Client: What stands out at this site is a glutamate on a target strand, the last of three in a row. The target is a PilZ domain-containing protein from Pontibacillus, and the binder is an antibody Fv.

The target sequence: MYYKRNEPFRYTFGTPISGVIQKAESEKEPHTYEAKILDLSQHGAKIEVVHTEKWDSDTPVLIQFTLLEEEFVANGIVKWHKLLGSTHLYGLDLETSEEWRKSLINTLKQVARNNL

The starting design: VH: QVQLQQSDAELVKPGASVKISCKASGYTLNDFSAHWAKQKPEQGLEWIGYINLALRLTKYNEKFKGKATLTADKSSSTAYMQLNSLTSEDSAVYFCKRSGKGHWGQGTTLTVSS VL: DIQMTQSPASLSVSVGETVTITCRASENINKKLAWYQQKQGKSPQLLVYAASILADGVPSRFSGSGSGTQYSLKINSLQSEDFGSYYCQHSDIMTITFGGGTRLEIK

A model of the two together, with the target as the first chain:
């Protein structure tokens, strides 16, 4: 199973950050799952979700997280899935604007600069 | 730029309900969570809950479940908090806050008095 | 639920002194802690976020530090405009918790 993204910059967190994820574009009330974000880049994320439905490739999702008091919300799609014990591991491609990406990179630089 | 304008102070009788508004400008309400906090006179801040319209998600501090109801209207760019069954313990200043750094409304004073 | 214990509850000091306010979390909060200043009748204003990062426009006499469960706000060479109330805040995706506050008064 291939986990690596081809990104010019990817940040792997020492302690995963908390976020939430749900299936996107459902007219029914979507179930919101807590997620642990393991790494982030301008265009992708690697996350863990416990006790979730199984989402196949191309499942549309909506993810939200907060980093250094900045809120990030993005649409995305599942690119791959792996089950590790009881934990579902998902690789996501994120649909992001230029402004979203600039804010993320600036925030990640602050995380690195401050050993966070 | 980012501004949160709250509704005016309210003087109400015990047992009534009140709905406090928080009008957002300088950003799209749907893109950020809106939080609410309570501050009684000479006391600290208490978090009430938040609403995120994009995620269709509301979360409440357990202390405020049944007391507060959070809603929002995308077309008017306004978040709302309704407080029910008011008592003197509900007399406080209530703040709305956008998620992120330094984005608070000016506060709405609620006085519950006979 | 995470609890934030802030101390002291009040402090009477003179201009020019150095002040330290502390906040203890009931569990590791991984530097997800902010400090706010609130003047009477005003909204809280952010001073420090992520435990140690100074918000834009905040004077360098303010500094935050800490990790795990123990956090501090330090005000060097206190100015007359620094009097007011101070709160620590922990935030996570699901909750916000405030410390009990510290009233800083002129001696």
């Amino acid at each position: 199973m291939y986990y690596k993204r081809n990104e010019p910059f990817r940040y792997t967190f020492g302690t995963p950050i908390s976020g939430v994820i749900q299936k996107a574009e459902s007219e029914k009330e979507p179930h919101t799952y807590e997620a642990k974000i393991l790494d982030l880049s301008q265009h992708g994320a690697k996350i863990e979700v416990v006790h979730t439905e199984k989402w196949d490739s191309d499942t549309p999702v909506l993810i939200q997280f907060t980093l250094l008091e900045e809120e990030f919300v993005a649409n995305g799609i599942v690119k791959w899935h792996k089950l590790l014990g009881s934990t579902h591991l998902y690789g996501l491609d994120l649909e992001t604007s230029e402004e979203w990406r600039k804010s993320l990179i600036n925030t990640l630089k602050q995380v690195a600069r401050n050993n966070l | 730029q980012v501004q949160l304008q709250q509704s005016d102070a309210e003087l109400v009788k015990p047992g009534a309900s009140v709905k406090i508004s928080c009008k957002a400008s300088g950003y799209t309400l749907n893109d950020f969570s809106a939080h609410w906090a309570k501050q009684k006179p000479e006391q600290g801040l208490e978090w009430i809950g938040y609403i995120n319209l994009a995620l269709r998600l509301t979360k409440y501090n357990e202390k405020f479940k049944g007391k507060a109801t959070l809603t929002a209207d995308k077309s008017s760019s306004t978040a709302y908090m309704q407080l029910n069954s008011l008592t003197s313990e509900d007399s406080a200043v209530y703040f709305c806050k956008r998620s992120g750094k330094g984005h608070w409304g000016q506060g709405t004073t609620l006085t519950v008095s006979s | 639920d995470i609890q934030m214990t802030q101390s002291p509850a009040s402090l009477s000091v003179s201009v020019g002194e150095t002040v330290t306010i502390t906040c203890r979390a009931s569990e590791n909060i991984n530097k997800k802690l902010a400090w706010y200043q609130q003047k009477q009748g005003k909204s809280p204003q952010l001073l420090v976020y992520a435990a140690s990062i100074l918000a834009d426009g905040v004077p360098s006499r303010f500094s935050g530090s800490g990790s795990g469960t123990q956090y501090s706000l330090k005000i060097n060479s206190l100015q007359s405009e620094d009097f007011g109330s101070y709160y620590c805040q922990h935030s996570d995706i699901m909750t916000i918790t405030f410390g009990g506050g510290t009233r800083l008064e002129i001696k």

How does the antibody meet that glutamate?

Consultant: It is target E71, and heavy S33, N52 and S99 hydrogen-bond to it. Next door, heavy K101 forms a salt bridge with target E70, and light S91 hydrogen-bonds to target E69. Numbering runs sequentially along each chain, without an antibody scheme. All structures and binding effects here are computed predictions, not laboratory measurements.

Client: What does light Y49E, in the framework, do?

Consultant: It ranks lower than the start. Tyrosine rests against target L68 and E69 and hydrogen-bonds to Q110. Glutamate keeps the packing but loses that bond, and the salt bridge to target E70 passes from heavy K101 to heavy R98. Another negative charge probably sits poorly beside this acidic stretch.

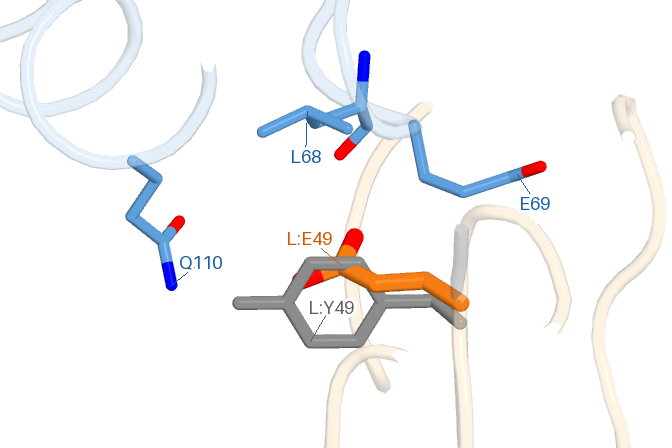
Light Y49E near target L68, E69 and Q110, with the old side chain gray, the new one orange and target residues blue. Each close-up shows one of several predicted models, with close polar atoms joined by dashes; the text goes by what most predictions agree on, which may be fewer bonds.

Client: And light K31M, in CDR-L1?

Consultant: Predicted affinity is about the same. Lysine only grazes target L116 and methionine makes no lasting contact, so the position seems peripheral.

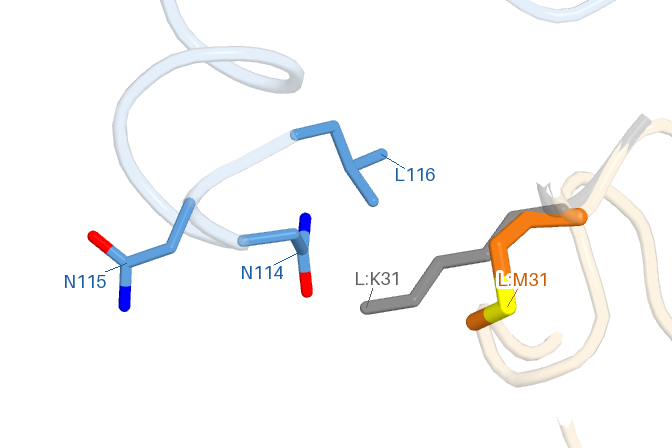
Light K31M beside target N114, N115 and L116.

Client: How does light A50R, in CDR-L2, fare?

Consultant: It underperforms badly in silico. Alanine brushes target L68 and L116, while the arginine design yields no reliable bound structure. There may be too little room, but no new contacts are available to confirm that.

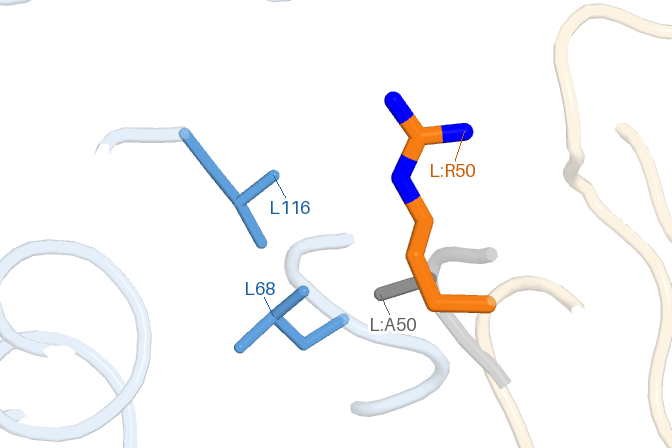
Light A50R with target L68 and L116.

Client: What about heavy A54S in CDR-H2 together with light I53E in CDR-L2?

Consultant: The pair ranks lower. Heavy 54 stays in faint contact, shifting from target Q22 and L62 to L62 and V73. Light 53 trades packing against target L68 and N114 for hydrogen bonds to Q110 and N114. Losing nonpolar contact with the leucine may be costly, but neither change is isolated.

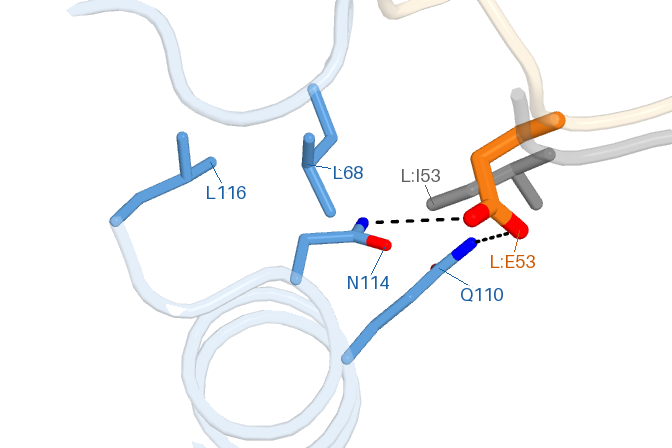
Light I53E among target L68, Q110, N114 and L116.

Client: What happens with heavy L55Q, in CDR-H2?

Consultant: It ranks about level with the start. Glutamine keeps leucine's backbone hydrogen bond to target Q22 and its packing against Q22 and L62, while the Q64 contact becomes a hydrogen bond. Heavy S33 and Y50 also gain bonds to target Q64, and heavy N52 loses its bond to E71. The more polar arrangement brings no evident advantage.

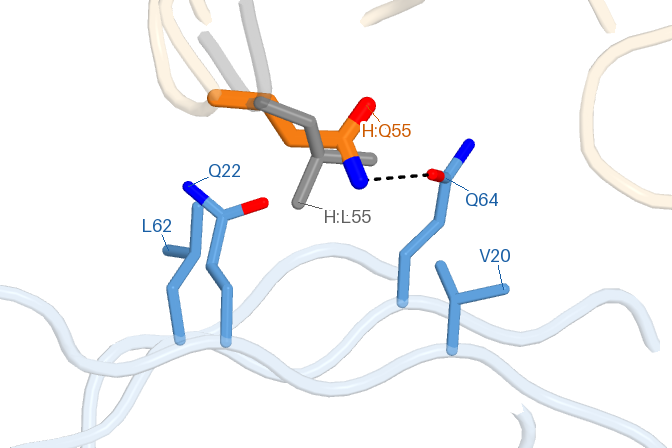
Heavy L55Q with target V20, Q22, L62 and Q64.

Client: And light I53L?

Consultant: Predicted affinity is essentially unchanged. Leucine still lies against target L68, though the N114 contact goes, as does the bond from heavy N52 to target E71. Covering L68 may be this position's main job.

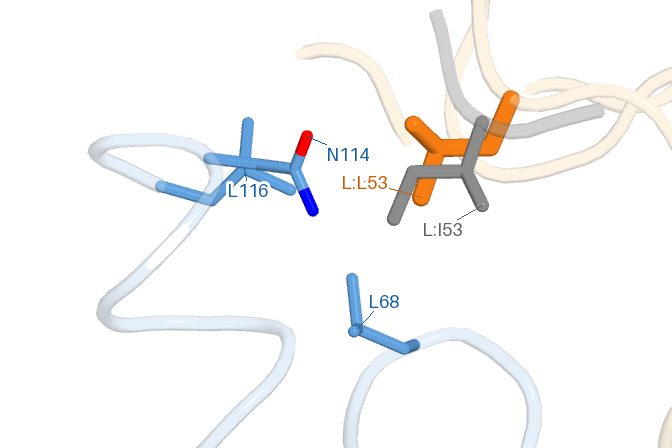
Light I53L near target L68, N114 and L116.

Client: What does light Y49W give?

Consultant: It ranks far lower. Tyrosine's contacts with target L68, E69 and Q110 give way to a complex too uncertain to interpret. The larger ring plausibly fails to fit.

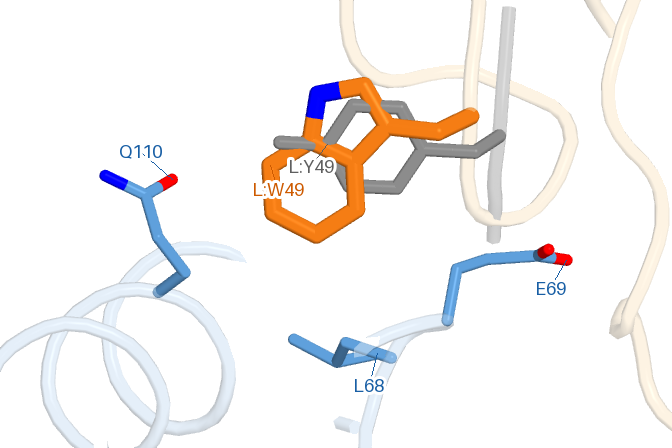
Light Y49W beside target L68, E69 and Q110.

Client: And heavy L55W?

Consultant: Predicted affinity is far lower. Leucine nestles among target Q22, L62 and Q64, but with tryptophan the antibody has no dependable placement. Since glutamine is tolerated, bulk is the likely problem.

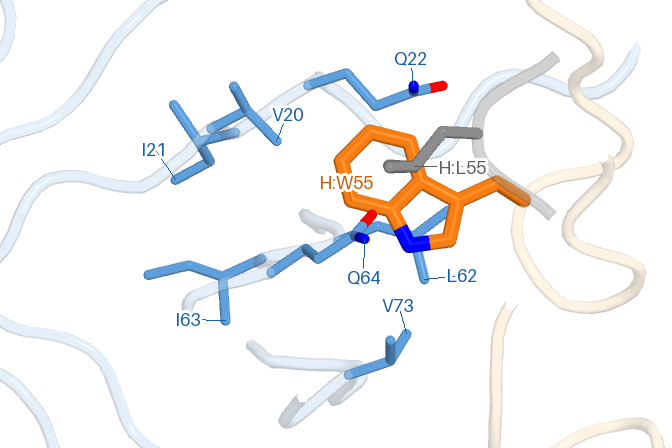
Heavy L55W among target residues including Q22, L62, Q64 and V73.

Client: How does heavy K101R, in CDR-H3, compare?

Consultant: It ranks about the same, so the start remains the best design so far. Arginine keeps the salt bridge to target E70 and adds hydrogen bonds to Q110 and the backbones of L68 and E69, while heavy N52 loses its bond to target E71. Extra bonds need not raise predicted affinity.

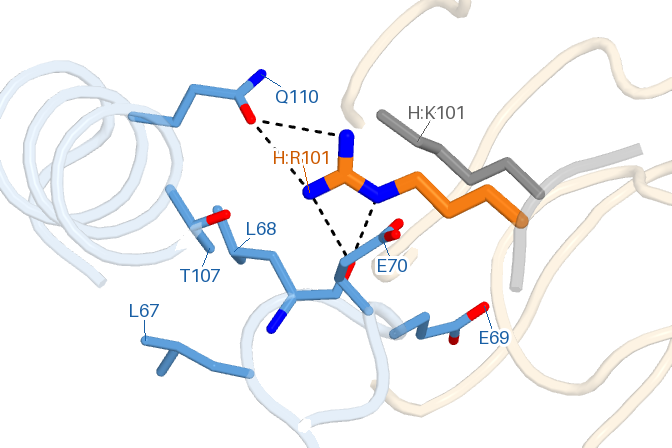
Heavy K101R with target residues including L68, E69, E70 and Q110.

Client: What about heavy A54K?

Consultant: It outperforms the start in silico and is carried forward. Alanine scarcely reaches target Q22 and L62, whereas lysine lies against L62 and V73. Its long hydrocarbon stem probably covers these nonpolar strand residues while leaving the charge exposed to water. The gain comes despite loss of the bond between heavy N52 and target E71.

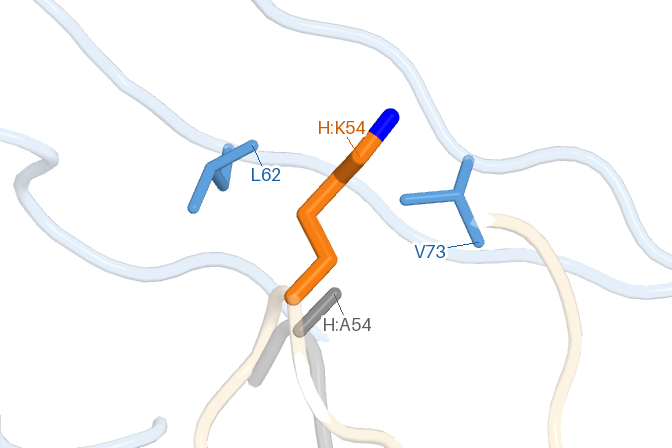
Heavy A54K beside target L62 and V73.

Client: On that background, what does light S91N in CDR-L3 do?

Consultant: It ranks higher and is kept. Serine's hydrogen bond to target E69 fades to a glancing contact, so the position itself does not explain the gain. Elsewhere, heavy L57 meets target T32, light D92 hydrogen-bonds to target S18, and light M94 meets target E34, while light I93 leaves target V20. A broader resettling of the interface may be responsible.

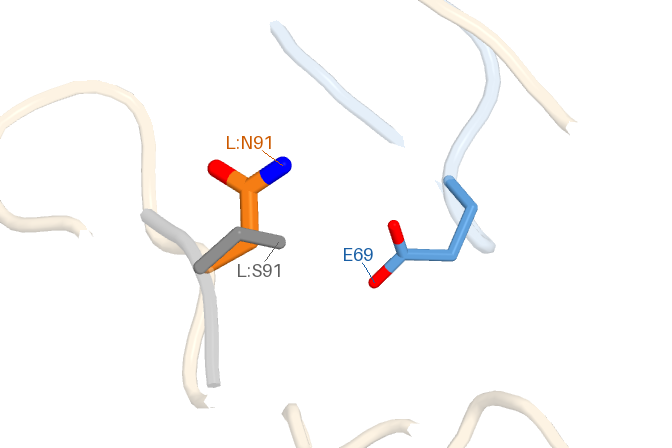
Light S91N with target E69.

Client: And heavy K101S?

Consultant: In silico it underperforms the best design so far. The salt bridge to target E70 disappears, and serine only skims E69 and E70. Light N91 gains a hydrogen bond to target E69, apparently too little to compensate.

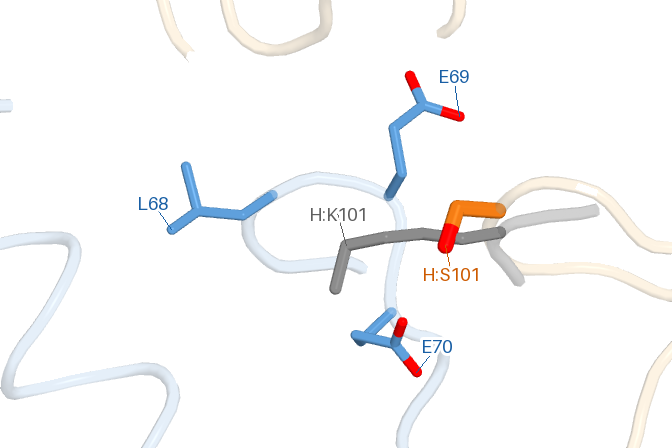
Heavy K101S near target L68, E69 and E70.

Client: What about heavy K101A?

Consultant: It also ranks lower. Alanine likewise gives up the bridge and hardly reaches target E69 and E70. Heavy L57 loses target T32, and light D92 loses its bond to target S18. Lysine and arginine perform alike while both short, neutral residues fall behind, suggesting a need for positive charge with reach.

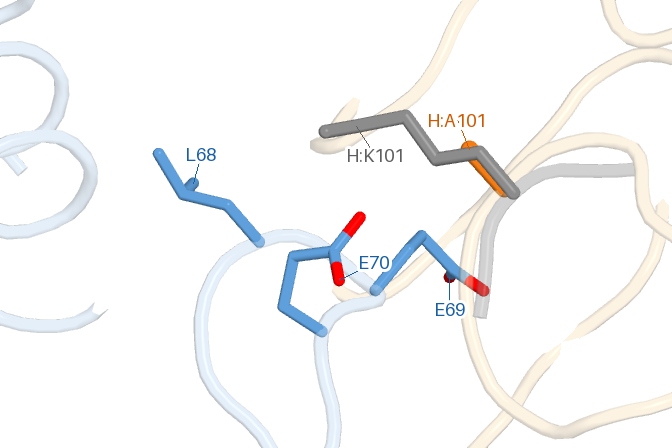
Heavy K101A near target L68, E69 and E70.

Client: How does heavy D31F, in CDR-H1, fare?

Consultant: The ranking hardly moves. Aspartate grazes target E71, and phenylalanine merely grazes E71 and V73. Neither seems engaged enough to matter.

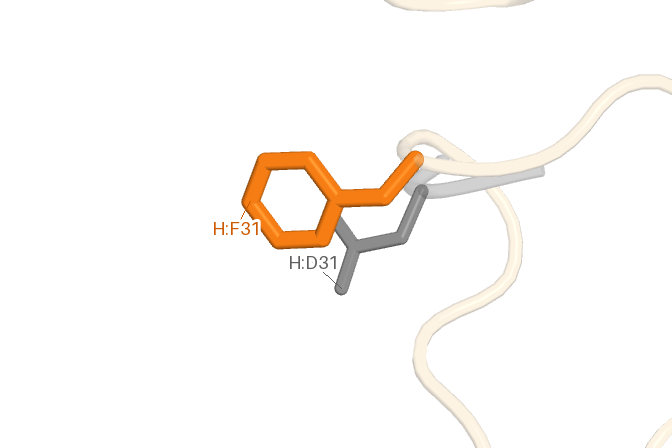
Heavy D31F, with no target residue close enough to draw.

Client: What do light D92I and I93L, both in CDR-L3, do together?

Consultant: Predicted affinity is higher, and both are kept. Light 92 exchanges its hydrogen bond to target S18 for a faint touch. Light 93 stays against target S18 and G19 but moves from Q64 and F65 to E34. Light M94 shifts from target E34 to Q64, and heavy S33 loses a bond to target Q64. The loop may fit the strands better this way, though neither change can take the credit alone.

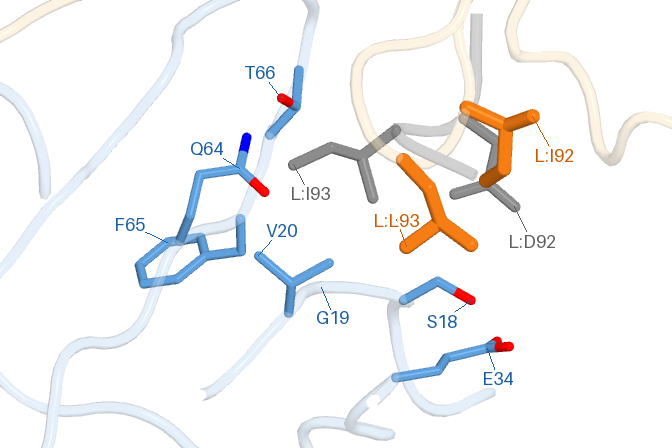
Light D92I and I93L among target residues including S18, G19, E34, Q64 and F65.

Client: And heavy S33T, in CDR-H1?

Consultant: It ranks about level, so serine stays. Both residues hydrogen-bond to target E71 through backbone and side chain, and the added methyl group seems to make little difference.

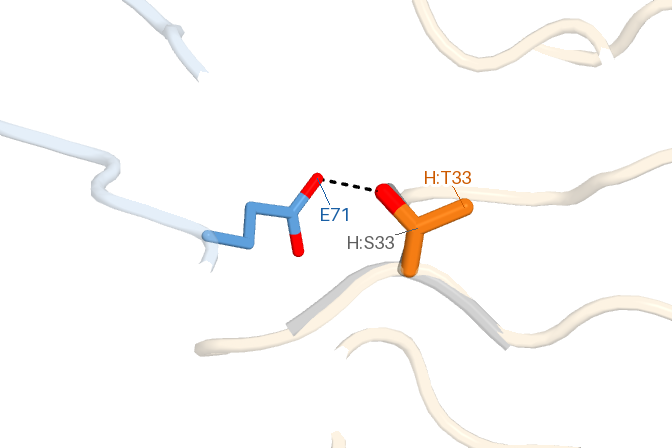
Heavy S33T with target E71.

Client: Which design is best overall?

Consultant: The one carrying heavy A54K with light S91N, D92I and I93L. It ranks far higher than the start, and its interface is predicted with confidence.

Its sequence: VH: QVQLQQSDAELVKPGASVKISCKASGYTLNDFSAHWAKQKPEQGLEWIGYINLKLRLTKYNEKFKGKATLTADKSSSTAYMQLNSLTSEDSAVYFCKRSGKGHWGQGTTLTVSS VL: DIQMTQSPASLSVSVGETVTITCRASENINKKLAWYQQKQGKSPQLLVYAASILADGVPSRFSGSGSGTQYSLKINSLQSEDFGSYYCQHNILMTITFGGGTRLEIK

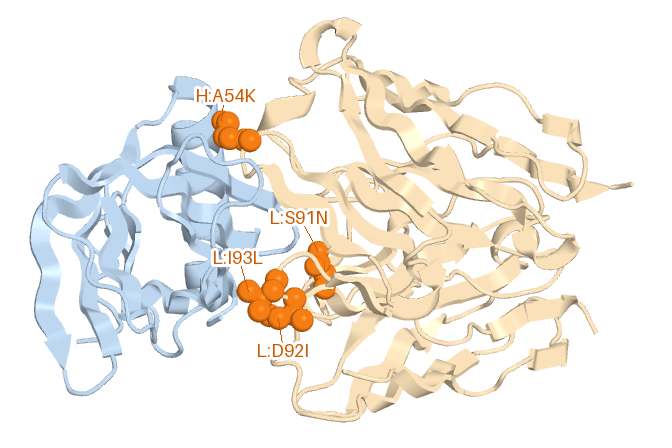
The whole final complex, with the target pale blue, the binder pale orange and side chains that differ from the start as orange spheres.

Client: So what does this target want from a binder?

Consultant: At the acidic stretch, the predictions favor a long, positive side chain at heavy 101 for target E70. Hydroxyls at heavy 33 and 99 hold target E71, and heavy G100 pairs backbone to backbone with target E69, although heavy 99 and 100 are never varied.

Around that polar center, they favor well-fitted packing. That means lysine at heavy 54 over target L62 and V73, a medium-sized leucine or glutamine at heavy 55 by target Q22, and light Y49 plus isoleucine or leucine at light 53 against target L68. In CDR-L3 they favor light N91, I92 and L93, with L93 and M94 lying along the target's strands.

The changes to avoid, by these predictions, are tryptophan at light 49 or heavy 55, arginine at light 50, and short, neutral residues at heavy 101. Glutamate is disfavored at light 49, and possibly at light 53, where it appears only alongside another change.